The starting design was a 126-residue nanobody lying against a bacterial GNAT-family acetyltransferase, held mainly by CDR2 and CDR3. Every structure and every verdict on binding here is a prediction from a modelled interface, with nothing measured.

Target: MHAFDIDKLRQPGVTFWSAWFGEEIAGCGALKRLDAWRGELKSMRVADAFLGRGVGRAMLEHLIAEARKRGMRSLWLETGSSAAFTPALRLYESAGFVRCGPFDGYTDDPFSVFMTREL

Starting nanobody: EVQLVESGGGLVQAGDSLRLSCTASGRTSSRAVTAWFRQAPGKEREFVSVILWVLDTTDYADSVRGRFSISADSAKNTVYLQMNSLKPEDTAVYYCAVPRPRYFVDVFSAEEYAHWGQGTQVTVSS

A model of the two together, with the target as the first chain:
Amino acid sequence: MHAFDIDKLRQPGVTFWSAWFGEEIAGCGALKRLDAWRGELKSMRVADAFLGRGVGRAMLEHLIAEARKRGMRSLWLETGSSAAFTPALRLYESAGFVRCGPFDGYTDDPFSVFMTREL
Amino acid sequence: EVQLVESGGGLVQAGDSLRLSCTASGRTSSRAVTAWFRQAPGKEREFVSVILWVLDTTDYADSVRGRFSISADSAKNTVYLQMNSLKPEDTAVYYCAVPRPRYFVDVFSAEEYAHWGQGTQVTVSS
């Protein structure tokens, strides 16, 4: 029952990638241009069969490289605040992201964590 | 080699519904990502919808969001596109496609898709 994939990814300025290990899908992630200088990471997911195998970091490094190639100066993201998101938060912190306030039309929400890094 | 066959196209009136099917045979692992594209006469092929069924992720072009729904039946190796509230602007040949697996594949870019069906015509009269 896939009720609510409410991330609208197909829109101007959004590129959505799937990551593959051989012929098996391992994960996905998206990069959205917020403006001339800022990008947003969205819809970062790792397939269950590939948890703990470095796919999240590989996708994140890919998106950072793409953002730099596109001339972006900073990256931004929103993720969940529950314990289920602790591995994602640790990954982002290890890659230089720090907590910040809401951005780009987001509102403060106890179920959301916002993070940013300079490129 | 994967082979894809679309079905379910036809001539309908504005407001009607159709369900397209994309049935795959051959190698199966690349079918974890399946997309629908469409091409109207004189226009370039455009993205319609995608499903990443292992990751429980779907998305849609803005022009069809809220009217079209993509789903999969892995037991039948089939992806469906339910098209509701059809408009004359939806008239096109509809293609399903799967990408060539590589480390990173841009899901919305038609250029990333290596295997395409022959297409099924959908015509919506006003």

Numbering runs sequentially along each chain rather than following an antibody scheme. In CDR3, Tyr103, Val105 and Val107 paired backbone to backbone with the target strand at Trp20, Ser18 and Phe16, while Phe104 reached the target's helix. CDR2 covered a mostly nonpolar patch around target Ile25, and the binder's Asp59 and Phe108 met the loop carrying target Leu9 and Arg10. This was the initial working design.

Binding with L55R was predicted to worsen sharply. Leu55 in CDR2 had nestled against target Ile25, Gly27, Cys28 and Ala47, and with arginine the nanobody had no reliable placement. That patch probably cannot accommodate a long, charged side chain.

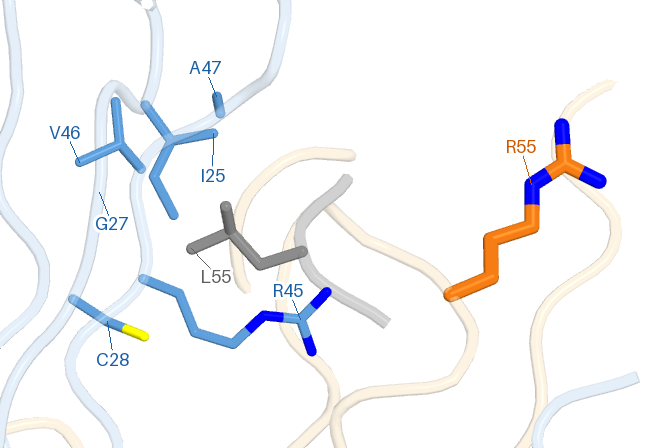
L55R overlaid on the earlier pose near target Ile25, Gly27, Cys28 and Ala47, with the old side chain gray, the new one orange and target residues blue. Throughout, dashed lines are the polar contacts of just the one model drawn; the text counts only contacts that most of the models share.

In silico, the V54K variant's affinity was on par with the working design, which stayed. Val54 had rested on target Ile25, whereas lysine only grazed it, and the binder's Ser29 and Asp59 each lost a hydrogen bond while Asp106 gained one. Unlike its neighbor, position 54 seemed exposed enough to take a charge.

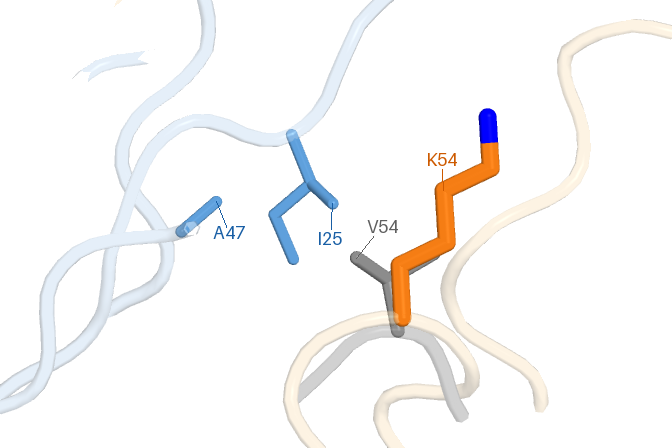
V54K beside target Ile25 and Ala47.

With V54I, L55R and P101L together, the modelled interface was far poorer. No dependable pose emerged to replace the contacts with the target's Ile25 patch, or those of Pro101 with target Trp20 and Glu23. L55R had done as much alone, so this said little about the other swaps.

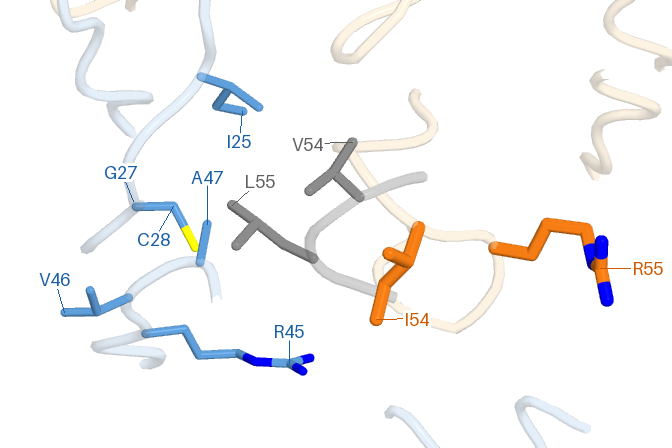
L55R and V54I overlaid on the earlier pose, around target Ile25, Cys28 and Ala47.

Combining P99K and Y103L in CDR3 made predicted binding much worse. Pro99 had only brushed target Trp20, Tyr103 had bonded to it through the backbone, and the variant could not be placed convincingly. Leucine can make that same bond, so contacts alone don't explain this; losing the proline may have loosened the loop.

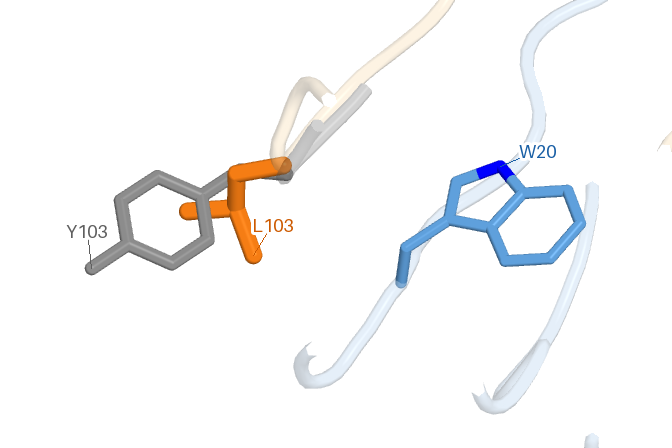
Y103L next to target Trp20.

For V54A with F108Y, computed affinity stayed about level, and neither swap was kept. Alanine hardly reached target Ile25. Tyrosine kept Phe108's contacts with target Arg10 and Phe16, traded Leu9 for Val14 and Thr15, and hydrogen-bonded to the Arg10 backbone. Losing the binder's Ser29 hydrogen bond and Asp62 salt bridge may have offset that gain.

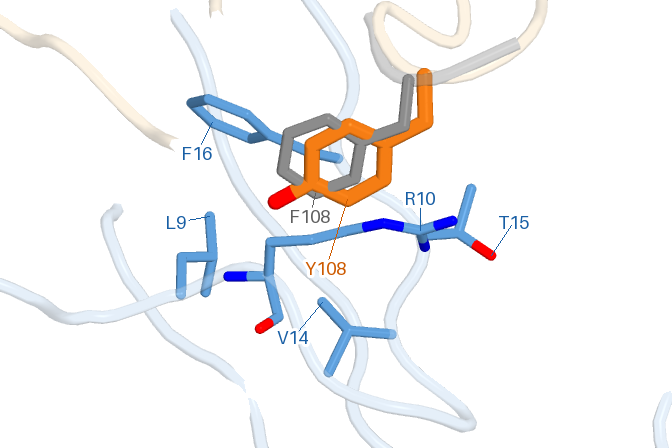
F108Y among target Leu9, Arg10, Val14, Thr15 and Phe16.

The variant with V54K, T57V and D106R had a better modelled interface and became the working design. Lys54 lay against target Ile25. Val57 gave up threonine's hydrogen bond to target Arg45 but stayed on Phe16, a natural partner for a nonpolar group. Arg106 kept aspartate's contact with target Trp17 and extended to Thr15. Since V54K alone had been neutral, the benefit probably involved one or both of the other swaps.

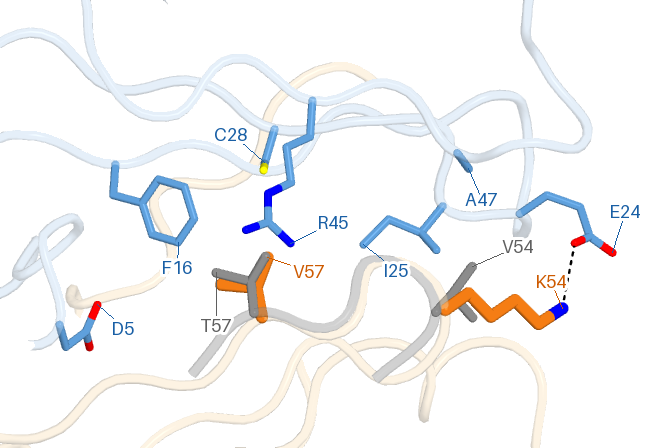
T57V and V54K with target Phe16, Ile25 and Arg45.

With V33P, R102W and V105T, binding was predicted to fall steeply. Pro33 kept valine's contact with target Trp20 and added Ile25, though the binder's Ala32 lost Ile25. Trp102, like the arginine, scarcely met Trp20. Thr105 kept the backbone pairing but replaced nonpolar packing on Trp20 with hydrogen bonds to it and target Ser18. Either that trade or a proline straining CDR1 could have been costly.

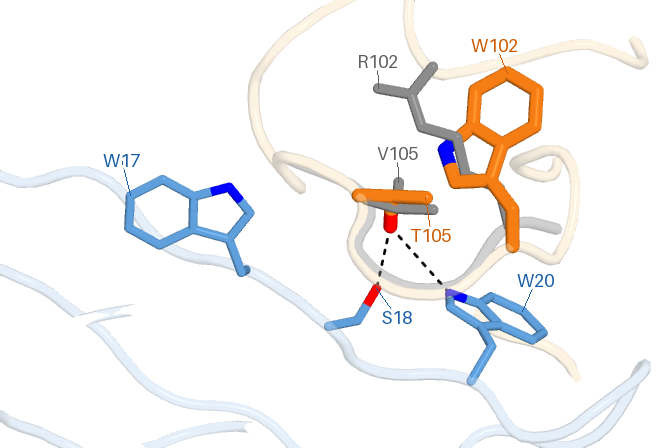
V105T and R102W near target Trp17, Ser18 and Trp20.

In silico, D56R raised affinity, and it was carried forward. Asp56 had made no lasting contact, whereas arginine lay against target Phe4 and used its backbone to hydrogen-bond to target Arg45. The binder's Leu55 also picked up target Val46. The longer side chain apparently let CDR2 engage the target's N-terminal loop.

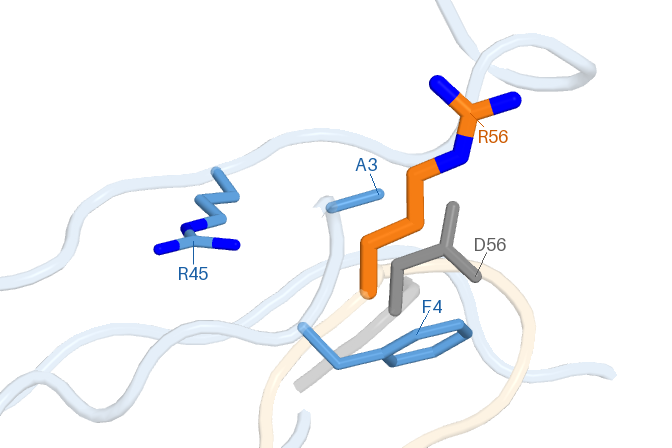
D56R with target Ala3, Phe4 and Arg45.

S29T with Y103K gave a better predicted interface, and both joined the working design. Thr29 in CDR1 hydrogen-bonded to target Glu23 as serine had, and Lys103 kept the backbone bond to target Trp20. Elsewhere, the binder's Trp53 gained target Phe4 and Leu55 lost Val46. These contacts don't clearly explain the gain, though lysine may suit the nearby acidic residues.

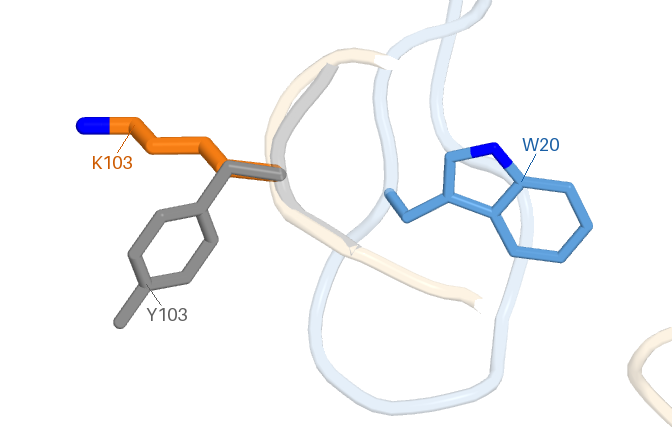
Y103K next to target Trp20.

Putting in S30K, F104N and R106P weakened predicted binding greatly, leaving no trustworthy pose. Ser30 had been marginal, but Phe104 had filled a site formed by target Ala19, Ala58, Met59 and His62, and Arg106 had covered Thr15 and Trp17. Asparagine is a poor substitute for a buried ring, and proline could distort the paired strand, so there was more than one suspect.

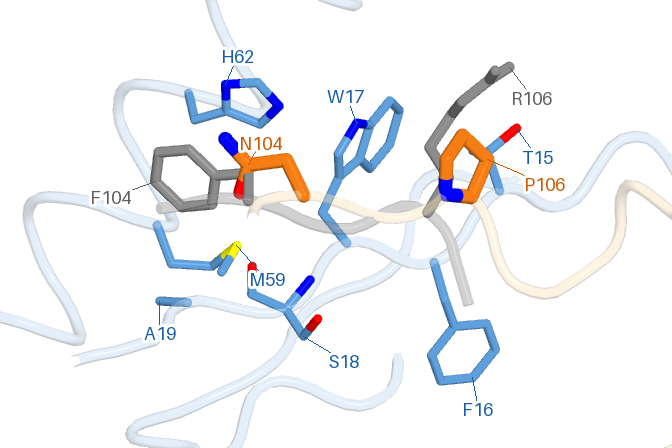
F104N and R106P with target Thr15, Trp17, Ala19, Met59 and His62.

The computed affinity of the T29S and D59N variant declined relative to the working design. Serine lost the hydrogen bond to target Glu23. Asp59 had bonded to the backbone of target Leu9 and Arg10, whereas asparagine bonded to that of Asp7, and CDR2's contacts with the N-terminal loop rearranged. A carboxylate, which can accept bonds from consecutive backbone NH groups, probably fitted this spot better.

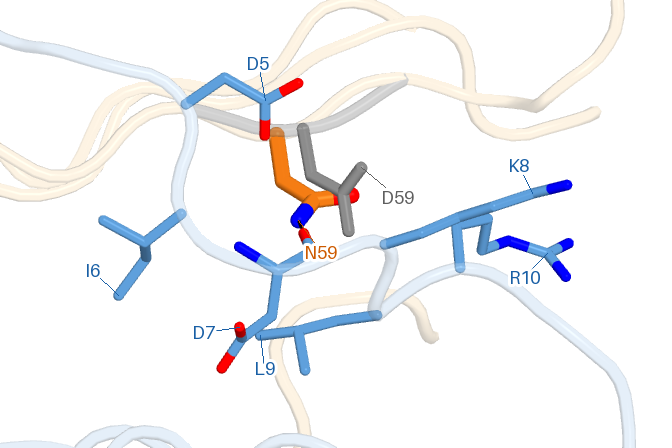
D59N along the target loop from Asp5 to Arg10.

With F104S and F108L, the modelled interface was much worse, and no pose could be trusted. Phe104 had sat against the target's helix, and Phe108 against target Leu9, Arg10 and Phe16. Shrinking both probably removed too much buried surface, though their shares can't be separated.

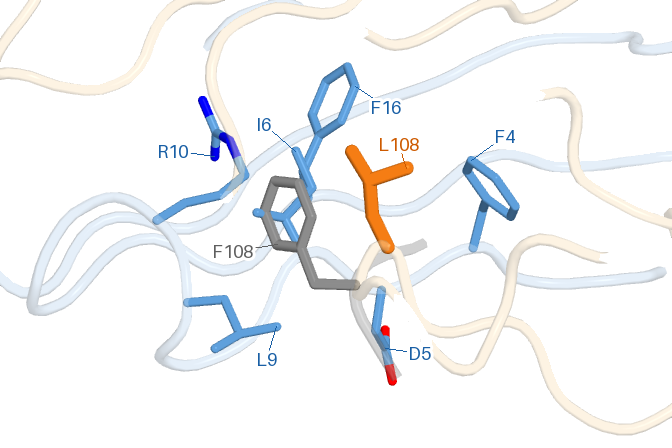
F108L near target Leu9, Arg10 and Phe16.

Binding with T29S alone was predicted to hold, and the working design kept threonine. Serine only skimmed target Trp20 and Glu23, so threonine's hydrogen bond to Glu23 looked dispensable. That pointed to D59N as the cause of the earlier decline, and to Y103K as the useful half of its pair.

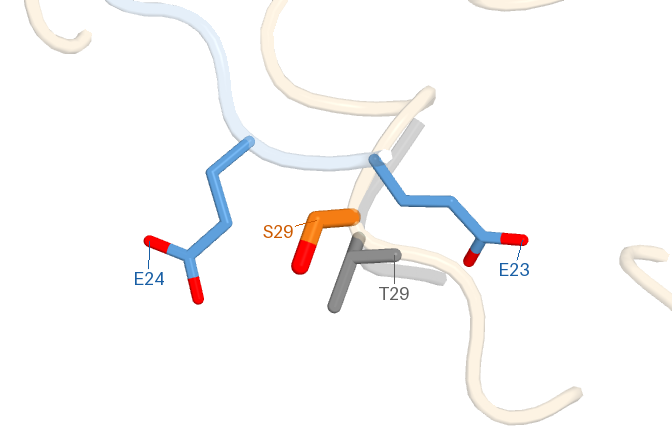
T29S beside target Glu23 and Glu24.

In silico, the D59H, P99S and F104T variant lost a great deal of affinity and had no credible pose. Asp59 had held the target's Leu9 and Arg10 backbone, Pro99 had by then settled on target Trp20, and Phe104 had occupied the helix site. Each replacement plausibly weakened a separate hold, so none could be singled out.

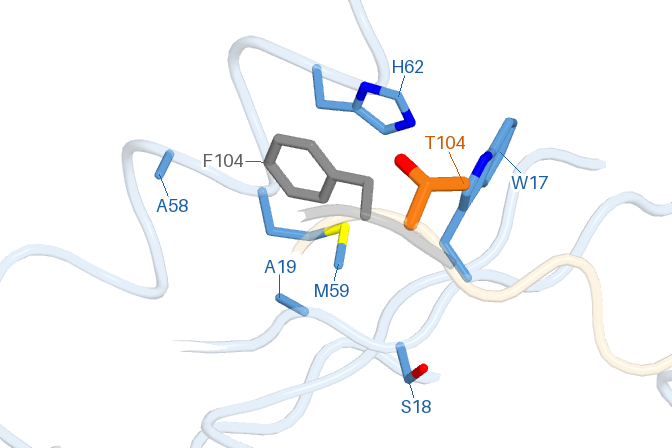
F104T overlaid on the earlier pose, near target Ala19, Ala58, Met59 and His62.

For L55I with V57D, the predicted interface was far weaker. Ile55 kept target Ile25 but left Gly27, Cys28 and Ala47 for Met1 and Phe4. Asp57 abandoned valine's place on target Phe16 and Arg45 and hydrogen-bonded to the backbone of Phe4 and Asp5, while the binder's Leu52 also lost Phe16. CDR2 seemed to have slid off its nonpolar patch, and the new bonds did not compensate.

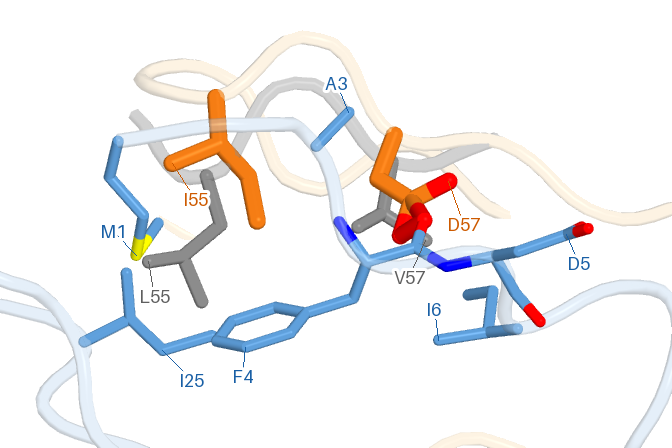
L55I and V57D with target Met1, Phe4, Asp5 and Ile25, the old binder overlaid on the new pose.

With K54R, D59N and P99F, predicted binding dropped heavily. Arg54 stayed on target Ile25 and Phe99 on target Trp20, as their predecessors had. Asn59 again lost the bonds to the target's Leu9 and Arg10 backbone, this time bonding to Ile6, and the binder's Val57 left target Phe16. The drop exceeded that of the earlier D59N variant, so the other swaps may have added to it.

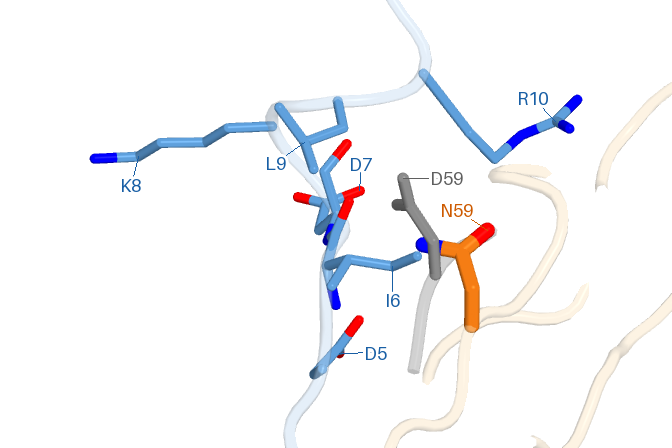
D59N with target Ile6, Leu9 and Arg10.

The best design overall therefore carried S29T, V54K, D56R, T57V, Y103K and D106R. It was predicted to bind far better than the start, with a confidently modelled interface.

Final nanobody: EVQLVESGGGLVQAGDSLRLSCTASGRTTSRAVTAWFRQAPGKEREFVSVILWKLRVTDYADSVRGRFSISADSAKNTVYLQMNSLKPEDTAVYYCAVPRPRKFVRVFSAEEYAHWGQGTQVTVSS

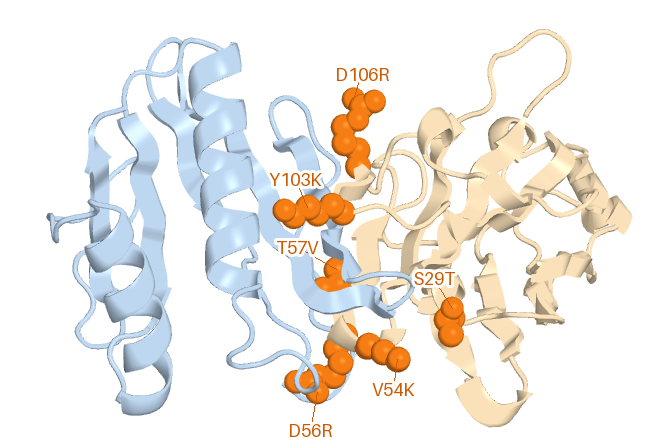
The whole final complex, with the target pale blue, the binder pale orange and side chains that differ from the start as orange spheres.

For this target, the predictions favor a CDR3 that pairs with the strand from Phe16 to Trp20, with valine at binder position 105 and aromatic rings at 104 and 108, although those positions were only ever changed alongside others. In CDR2 they favor leucine at 55 on the target's Ile25 and Cys28 patch, a small uncharged side chain at 57 on target Phe16, and aspartate at 59 for the target's Leu9 and Arg10 backbone.

Positive charge was best placed around that core: arginine at binder position 56 helped on its own, lysine at 103 probably helped, arginine at 106 came with an improvement, and 54 was permissive. The models argue most directly against arginine at 55 and asparagine at 59. More tentatively, they discourage small polar residues at 104, aspartate at 57, replacing Pro99, and new prolines at 33 or 106.